# Reading an Acidic Binding Site: A Minibinder Against Glycine Cleavage System H Protein 1

The target is glycine cleavage system H protein 1 from Clostridia, possibly a single domain of it. H proteins carry reaction intermediates between the enzymes of glycine breakdown.

Target sequence: MKVLEDLYYSKDHVWVKVEGDKAYIGITDYAQDSLGDAEYIELPEVGTEFTAGDVLGVIESAKAASDVYIPVDGEVIEVNNAVAEDPSLVNSDPYGSWLVAVRLKDKAQVEKLMKAEEYKKFLET

Starting binder, 63 residues: RSEEERLLEYLEIIRTRMQAAKANPGSPEARETLERYRVRLMREYRRTKSPRAKRVILELLGL

The two are predicted to dock like this:
Amino acid sequence: MKVLEDLYYSKDHVWVKVEGDKAYIGITDYAQDSLGDAEYIELPEVGTEFTAGDVLGVIESAKAASDVYIPVDGEVIEVNNAVAEDPSLVNSDPYGSWLVAVRLKDKAQVEKLMKAEEYKKFLET
Amino acid sequence: RSEEERLLEYLEIIRTRMQAAKANPGSPEARETLERYRVRLMREYRRTKSPRAKRVILELLGL
């Protein structure tokens, strides 16, 4: 399973890429492999406010529906409509296929997430 | 494509898969598939703003 070095990871297999006070959020290579071929993705509207642990969206395949749990507080400022239109992008390029971008409420929440090495160890258990 | 069009196309995929599962009622896998789609359809009914999609969802749920 591919794990990128410059991201933060949740135990629910969500990655977070921080750019200032903005964070891009997607699912990991492990998550897309476990889910199977994505057929439909439901994403929130711009302006939606989330608390860490909320469901930000759903990715559906023939074999499963996977809730995407946002690991940080934030307001949605961008939604990736290209991924909604072609859900298979989460399978072919999970780290390029961000789902939403949020404006972070508390950057300290990101620092509590796993870095790549810790996430790799988490995947072994 | 619009959000409504994407959803309506996905609902037709669900219809086909539910029909196939209903044709195999003794299968535990078929029963699990039907329950999974039932839960998914109920969630989508609450979330969609499309009257067309709501009507299709109710039909698939047998309501």
């Amino acid at each position: 399973m591919k794990v990128l070095e410059d991201l933060y990871y949740s135990k629910d297999h969500v990655w977070v890429k921080v750019e200032g006070d903005k964070a891009y959020i997607g699912i990991t290579d492990y998550a897309q492999d476990s889910l199977g071929d994505a057929e439909y993705i439901e994403l929130p509207e711009v302006g939606t406010e989330f608390t860490a642990g909320d469901v930000l969206g759903v990715i559906e395949s023939a074999k499963a529906a996977s809730d995407v749990y946002i690991p940080v507080d934030g307001e949605v400022i961008e939604v990736n409509n290209a991924v909604a239109e072609d859900p298979s992008l989460v399978n072919s390029d999970p780290y390029g296929s961000w789902l939403v971008a949020v404006r972070l409420k508390d950057k300290a929440q990101v620092e509590k997430l796993m870095k790549a090495e810790e996430y790799k160890k988490f995947l072994e258990t | 494509r619009s959000e409504e069009e994407r959803l309506l196309e996905y609902l037709e995929i669900i219809r086909t898969r539910m029909q196939a599962a209903k044709a195999n009622p003794g299968s535990p896998e078929a029963r699990e598939t039907l329950e999974r789609y039932r839960v998914r359809l109920m969630r989508e009914y609450r979330r969609t703003k499309s009257p067309r999609a709501k009507r299709v969802i109710l039909e698939l749920l047998g309501l």

Every statement about structure or binding here comes from computer prediction; nothing has been measured at the bench.

The site is rich in negative charge. Target residues E39, E42, E45, E60, D67 and E85 all lie in or beside it, while Y40, V58, A62, A64, A65 and A84 offer less polar surface between them. The starting binder meets it with a short leading loop and two helices. In the loop, R1 pairs with E85. On helix 1, R6 reaches A84 and E85, L7 rests on Y40, Y10 touches E39, Y40 and E60 and hydrogen-bonds to E60, and R17 pairs with E39. On helix 2, R40 pairs with E60, R43 with D67 and R47 with E42, while E44 sits close to E42, a residue of the same charge.

Each mutant below is compared with the parent sequence, the best design found up to that point.

## 1. Mutant R1Y + R6I

The R1Y + R6I variant is predicted to bind less strongly than the parent sequence, which stays unchanged. In the parent, the side chain of R1 forms a salt bridge with target E85, and R6, on helix 1, lies against A84 and E85 and hydrogen-bonds to the backbone of A84. The model gives no reliable placement for Y1 or I6. Both edits remove positive charge beside E85, a likely cost, but the pair cannot show which matters more.

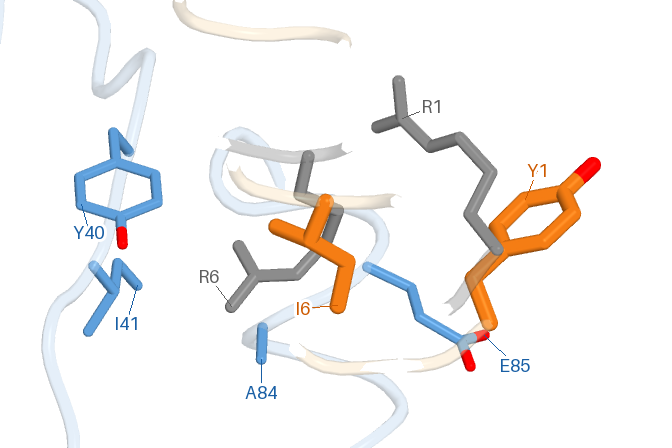
Close-up of R1Y and R6I near target residues Y40, I41, A84 and E85, with the old side chains gray, the new ones orange and the target's residues blue. Each close-up shows one of several predicted models, with close polar atoms joined by dashes; the text follows the consensus of the predictions, so the two can differ.

## 2. Mutant R6W + R47Y

In summary, R6W + R47Y is a large predicted setback, and the parent sequence stands. R6 contacts A84 and E85; R47, on helix 2, forms a salt bridge with E42. Neither new aromatic side chain is placed with confidence. Two positive charges facing acidic residues are gone, which may explain the loss, though their shares cannot be separated.

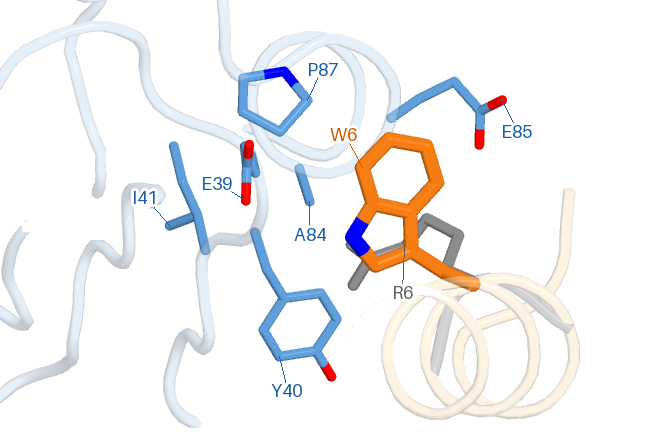
Close-up of R6W, laid onto the earlier design's pose, near target residues E39, Y40, I41, A84, E85 and P87.

## 3. Mutant Y10V

The grip of the Y10V variant on the target is predicted to loosen greatly, so the edit is dropped. Y10 sits on helix 1, where it touches E39, Y40 and E60 and hydrogen-bonds to E60. The position of V10 is uncertain in the model. Valine is smaller than tyrosine and has no hydroxyl, so it probably cannot replace both the contact area and the hydrogen bond.

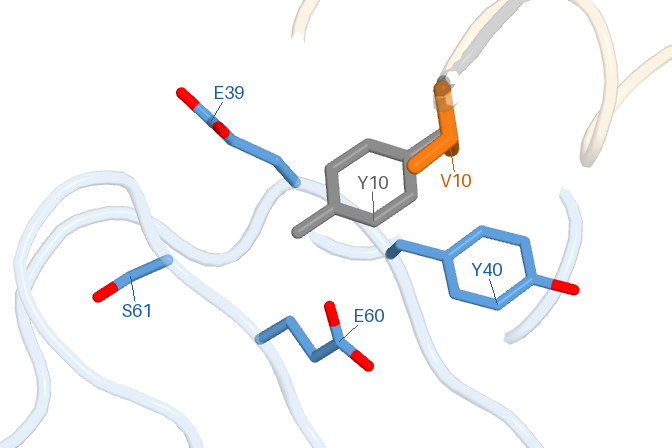
Close-up of Y10V, laid onto the earlier design's pose, near target residues E39, Y40, E60 and S61.

## 4. Mutant R6F

Computed for R6F: much weaker binding to the target. The parent sequence is kept. Here position 6 changes alone, giving up arginine's contacts with A84 and E85 and its hydrogen bond to the backbone of A84. The model does not settle on a place for F6. Phenylalanine brings bulk but no charge to answer E85, which may be part of the problem.

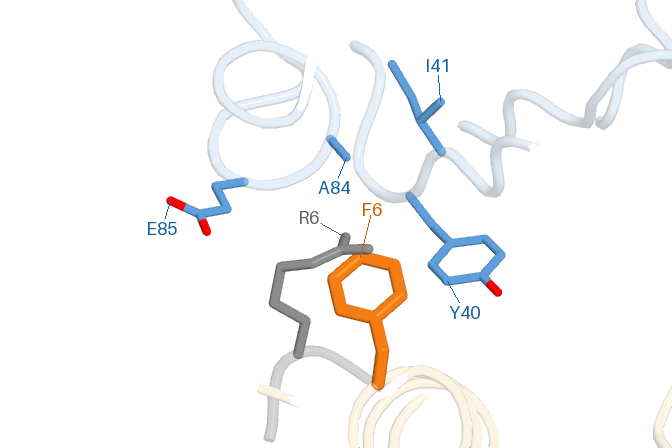
Close-up of R6F near target residues Y40, I41, A84 and E85.

## 5. Mutant E44Y

The E44Y variant is predicted to bind more strongly, and it becomes the new parent sequence. E44, on helix 2, sits near target E42, negative beside negative. Y44 instead lies against Y40 and E60 and hydrogen-bonds to E60. R6 also gains a hydrogen bond to the backbone of I41. Removing a like-charge clash while adding an aromatic contact is a reasonable explanation for the gain.

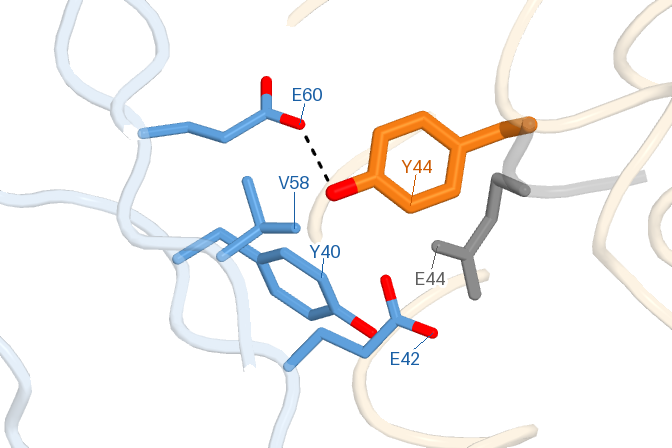
Close-up of E44Y near target residues Y40, E42, V58 and E60.

## 6. Mutant E3K + R40M

In summary, E3K + R40M is a predicted improvement, and both edits are carried forward. On helix 1, E3 has only slight contact with Y40 and E42, whereas K3 forms a salt bridge with E45 and a hydrogen bond to the backbone of L43. On helix 2, R40 gives up its salt bridge with E60 and its hydrogen bonds to the backbones of S61 and A64; M40 rests on V58, E60 and A65 instead. Elsewhere, R6 now pairs with E85 and R43 with D67, while R36 touches A64. The charge reversal at position 3 suits acidic E45, but the two edits are not tested apart.

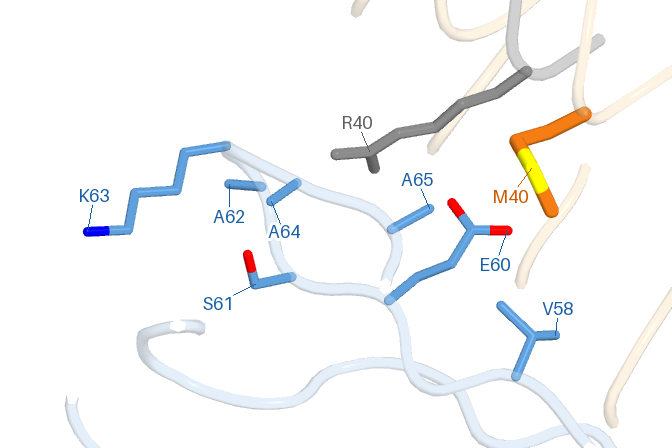
Close-up of R40M near target residues V58, E60, S61, A62, K63, A64 and A65.

## 7. Mutant Y37Q

The grip of the Y37Q variant on the target is predicted to loosen greatly, and the parent sequence is retained. Y37 lies on helix 2 and makes only light contact with E60 and A62. Q37 finds no lasting partner on the target, and nearby R36 and Y44 lose their contacts with A64 and V58. The direct losses are small, so the contacts only partly account for so large a drop.

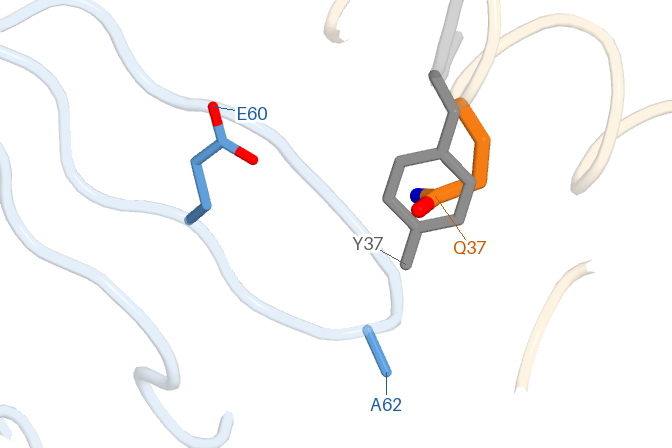
Close-up of Y37Q near target residues E60 and A62.

## 8. Mutant L7Q + R17L + R47K

Computed for L7Q + R17L + R47K: much weaker binding to the target. None of the three edits is kept. In the parent, L7 rests on Y40, R17 pairs with E39 and touches A62, and R47 pairs with E42. No new side chain has a dependable position. L7Q puts a polar group against an aromatic ring and R17L discards a charge facing E39, either of which could hurt; R47K at least preserves the charge. The individual effects remain unknown.

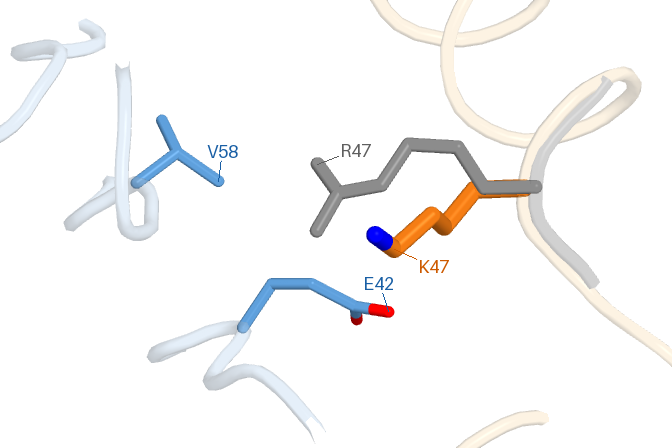
Close-up of R47K, laid onto the earlier design's pose, near target residues E42 and V58.

## 9. Mutant R36I

The R36I variant is predicted to bind much less strongly, so R36 stays in the parent sequence. This helix 2 arginine hydrogen-bonds to the backbone of A62 and lies along K63 and A64. I36 cannot be placed reliably. Isoleucine's side chain cannot form hydrogen bonds, so losing the link to A62 is a plausible cause.

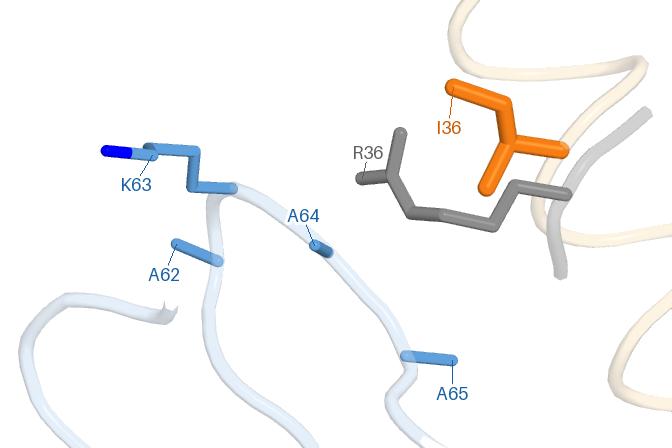
Close-up of R36I near target residues A62, K63, A64 and A65.

## 10. Mutant M40H + Y44F

In summary, M40H + Y44F is a large predicted setback, and neither edit is adopted. H40 gains a hydrogen bond to E60 and contacts A64 and A65, but leaves V58. F44 still covers Y40 and E60, yet loses V58 and the hydrogen bond to E60, as expected without tyrosine's hydroxyl. R36 and R47 also lose their contacts with A64 and E42. One hydrogen bond is swapped for another, so the contacts do not clearly explain the size of the drop.

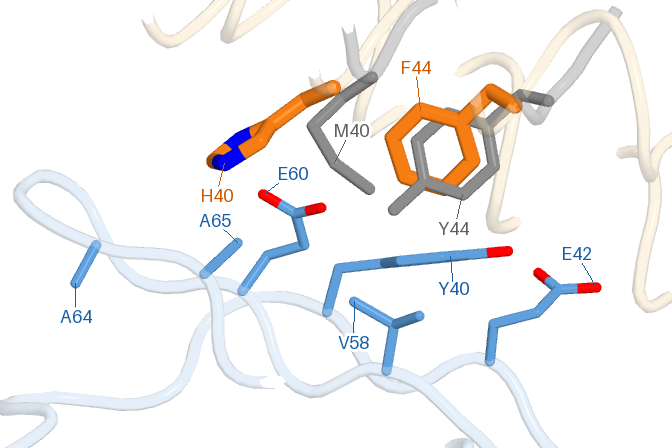
Close-up of M40H and Y44F near target residues Y40, E42, V58, E60, A64 and A65.

## 11. Mutant R6I

The grip of the R6I variant on the target is predicted to tighten, and I6 enters the parent sequence. In this parent, R6 touches A84 and pairs with E85; I6 turns to Y40 instead. R1 gains a hydrogen bond to the backbone of E85 and R47 one to the backbone of L43, while K3 loses its own bond to L43. A greasy side chain against Y40 is a sensible match, and R1 still serves E85. In mutant 1 the same edit came with R1Y, on a different parent.

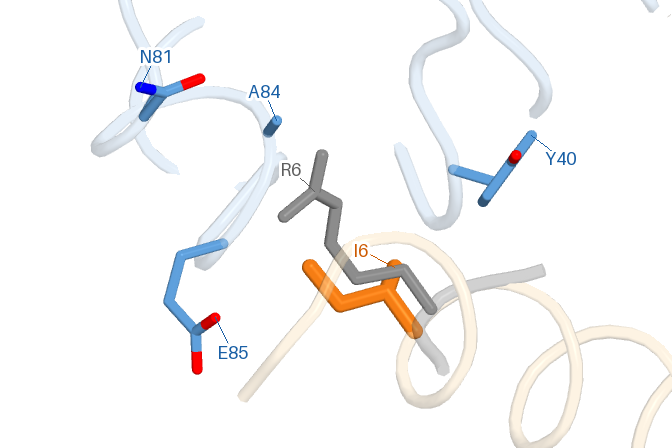
Close-up of R6I near target residues Y40, N81, A84 and E85.

## 12. Mutant R36I + Y37Q + Y44M

Computed for R36I + Y37Q + Y44M: tighter binding to the target. All three edits join the parent sequence. I36 keeps only K63 of R36's contacts, but Q37 now hydrogen-bonds to the backbone of A62, the partner R36 gives up. M44 retains Y40 and loses Y44's contacts with E42, V58 and E60, including the hydrogen bond to E60. M40 shifts from V58 and A65 toward A64, and R47 reaches V58. Q37 may compensate for the lost arginine, which would fit the poor predictions for R36I and Y37Q separately, but those were made on an earlier parent.

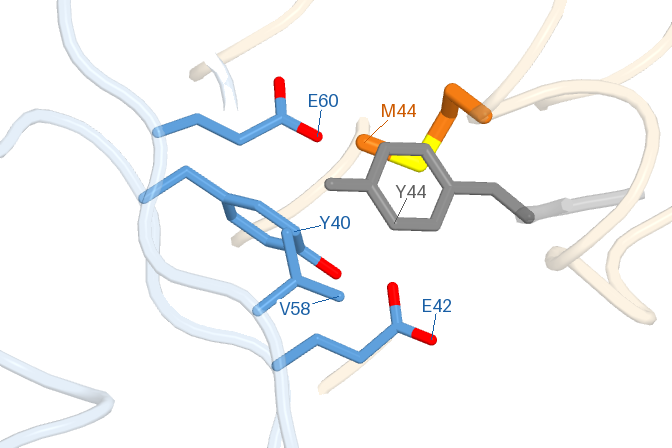
Close-up of Y44M near target residues Y40, E42, V58 and E60.

## 13. Mutant Y10I

The Y10I variant is predicted to bind much less strongly, and Y10 is kept. As before, the tyrosine spans E39, Y40 and E60 and hydrogen-bonds to E60. The model offers no trustworthy position for I10. Like valine, isoleucine lacks both the aromatic ring and the hydroxyl, the likeliest reason for the loss.

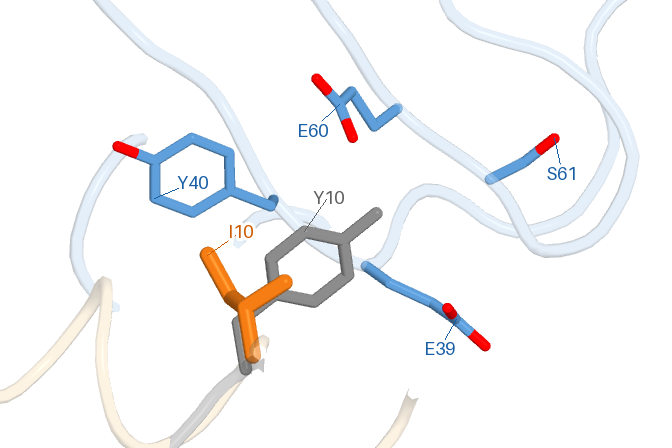
Close-up of Y10I, laid onto the earlier design's pose, near target residues E39, Y40, E60 and S61.

## 14. Mutant I6S

In summary, I6S is a large predicted setback, and I6 remains. The isoleucine rests on Y40; S6 scarcely meets it, and R1 loses its salt bridge with E85. Serine is small and polar, so it probably offers too little greasy surface to the tyrosine ring.

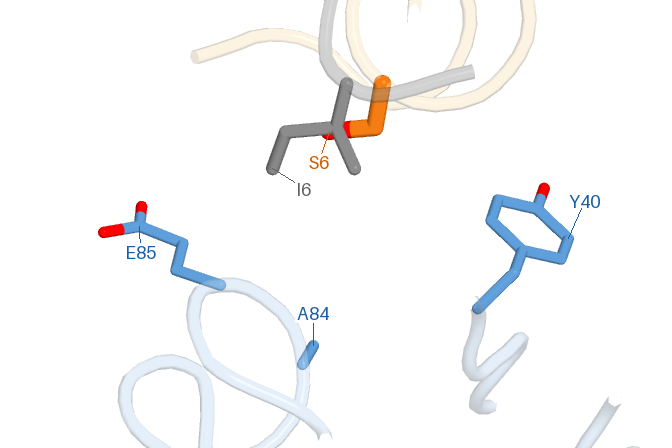
Close-up of I6S near target residues Y40, A84 and E85.

## 15. Mutant M40F + R47D

The grip of the M40F + R47D variant on the target is predicted to loosen greatly, and the parent sequence does not change. F40 keeps E60 and A64 and adds A65. R47, however, had paired with E42 and E60 and touched V58, whereas D47 sits near E42 with the same negative charge. M44 also loses Y40. Charge reversal at 47 is the likelier culprit, though M40F is not tested alone.

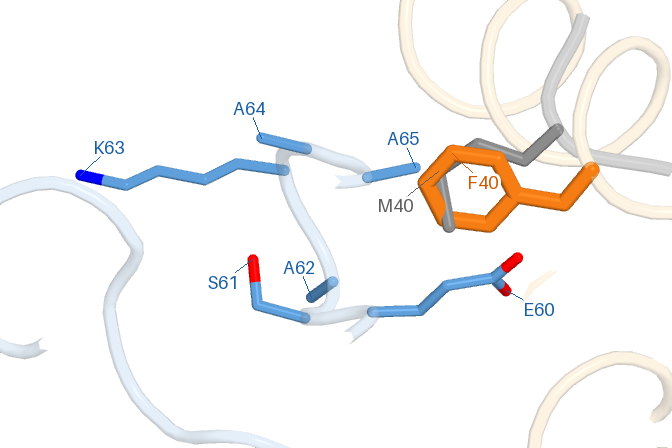
Close-up of M40F near target residues E60, S61, A62, K63, A64 and A65.

## 16. Mutant I36W

Computed for I36W: weaker binding to the target. I36 is retained. W36 keeps K63 and adds A64, but Q37 loses its hydrogen bond to the backbone of A62 and M40 its contact with A64. The larger side chain perhaps gains its own contact at its neighbors' expense.

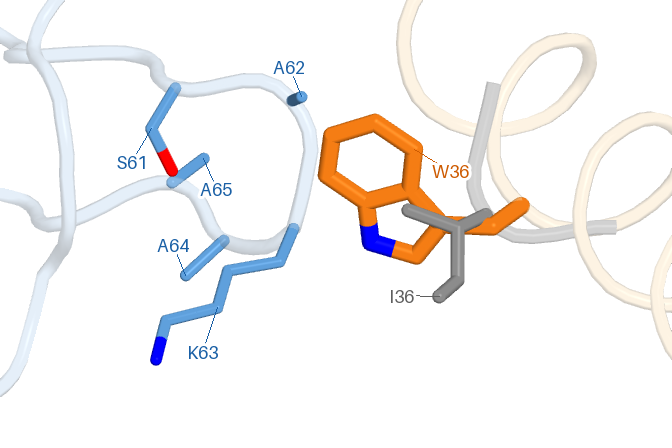
Close-up of I36W near target residues S61, A62, K63, A64 and A65.

## 17. Mutant Q37I

The Q37I variant is predicted to bind much less strongly, so Q37 stays. Its hydrogen bond to the backbone of A62 disappears, and I37 finds no stable contact. I36, M40 and M44 also lose K63, A64 and Y40 respectively. Isoleucine's side chain cannot hydrogen-bond, which likely matters here.

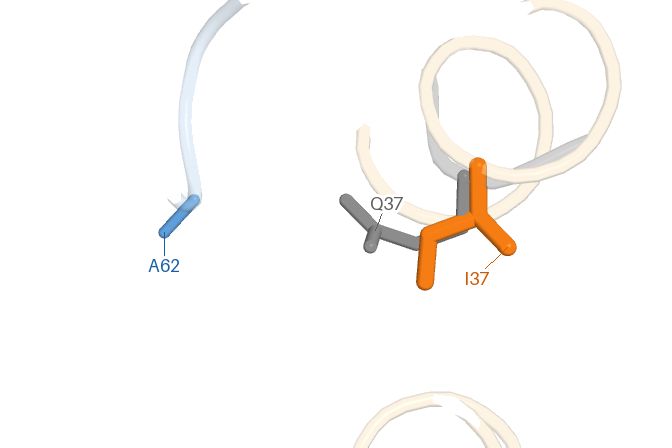
Close-up of Q37I near target residue A62.

## The final design

The best design is the parent sequence established by mutant 12. It differs from the start by E3K, R6I, R36I, Y37Q, R40M and E44M, and its predicted binding is far stronger.

Final binder: RSKEEILLEYLEIIRTRMQAAKANPGSPEARETLEIQRVMLMRMYRRTKSPRAKRVILELLGL

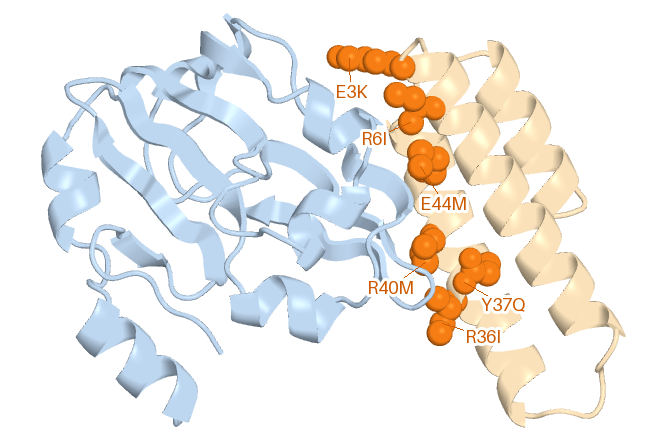
The whole final complex, with the target pale blue, the binder pale orange and the side chains that differ from the start shown as orange spheres.

## What this target wants from a binder

The predictions favor positive charge around the acidic rim. In the final model, R1 pairs with E85, K3 with E45, R17 with E39, R43 with D67, and R47 with E42 and E60. Support from the edits is uneven: every change at 1, 3, 17 or 47 came with others, and R43 was never varied.

Y40 favors greasy company. I6, L7 and M44 all rest on it, and serine at 6 fares badly in the predictions. Phenylalanine at 6 also does poorly on the starting design, so greasiness alone is not enough. Position 10 gives the steadiest lesson: it wants tyrosine, since valine and isoleucine both fail in the predictions.

On helix 2, Q37 should keep its hydrogen bond to the backbone of A62, with a modest side chain such as isoleucine beside it at 36. This advice depends on context, because R36I and Y37Q each look poor alone on an earlier parent. Methionine suits position 40 in the final model, but its alternatives were tested only in pairs.

Above all, the predictions advise against negative charge near E42. Replacing E44 is predicted to help on its own, and R47D appears in a pair with much weaker predicted binding. They also caution against judging an edit by its own contacts alone, since its neighbors often shift with it.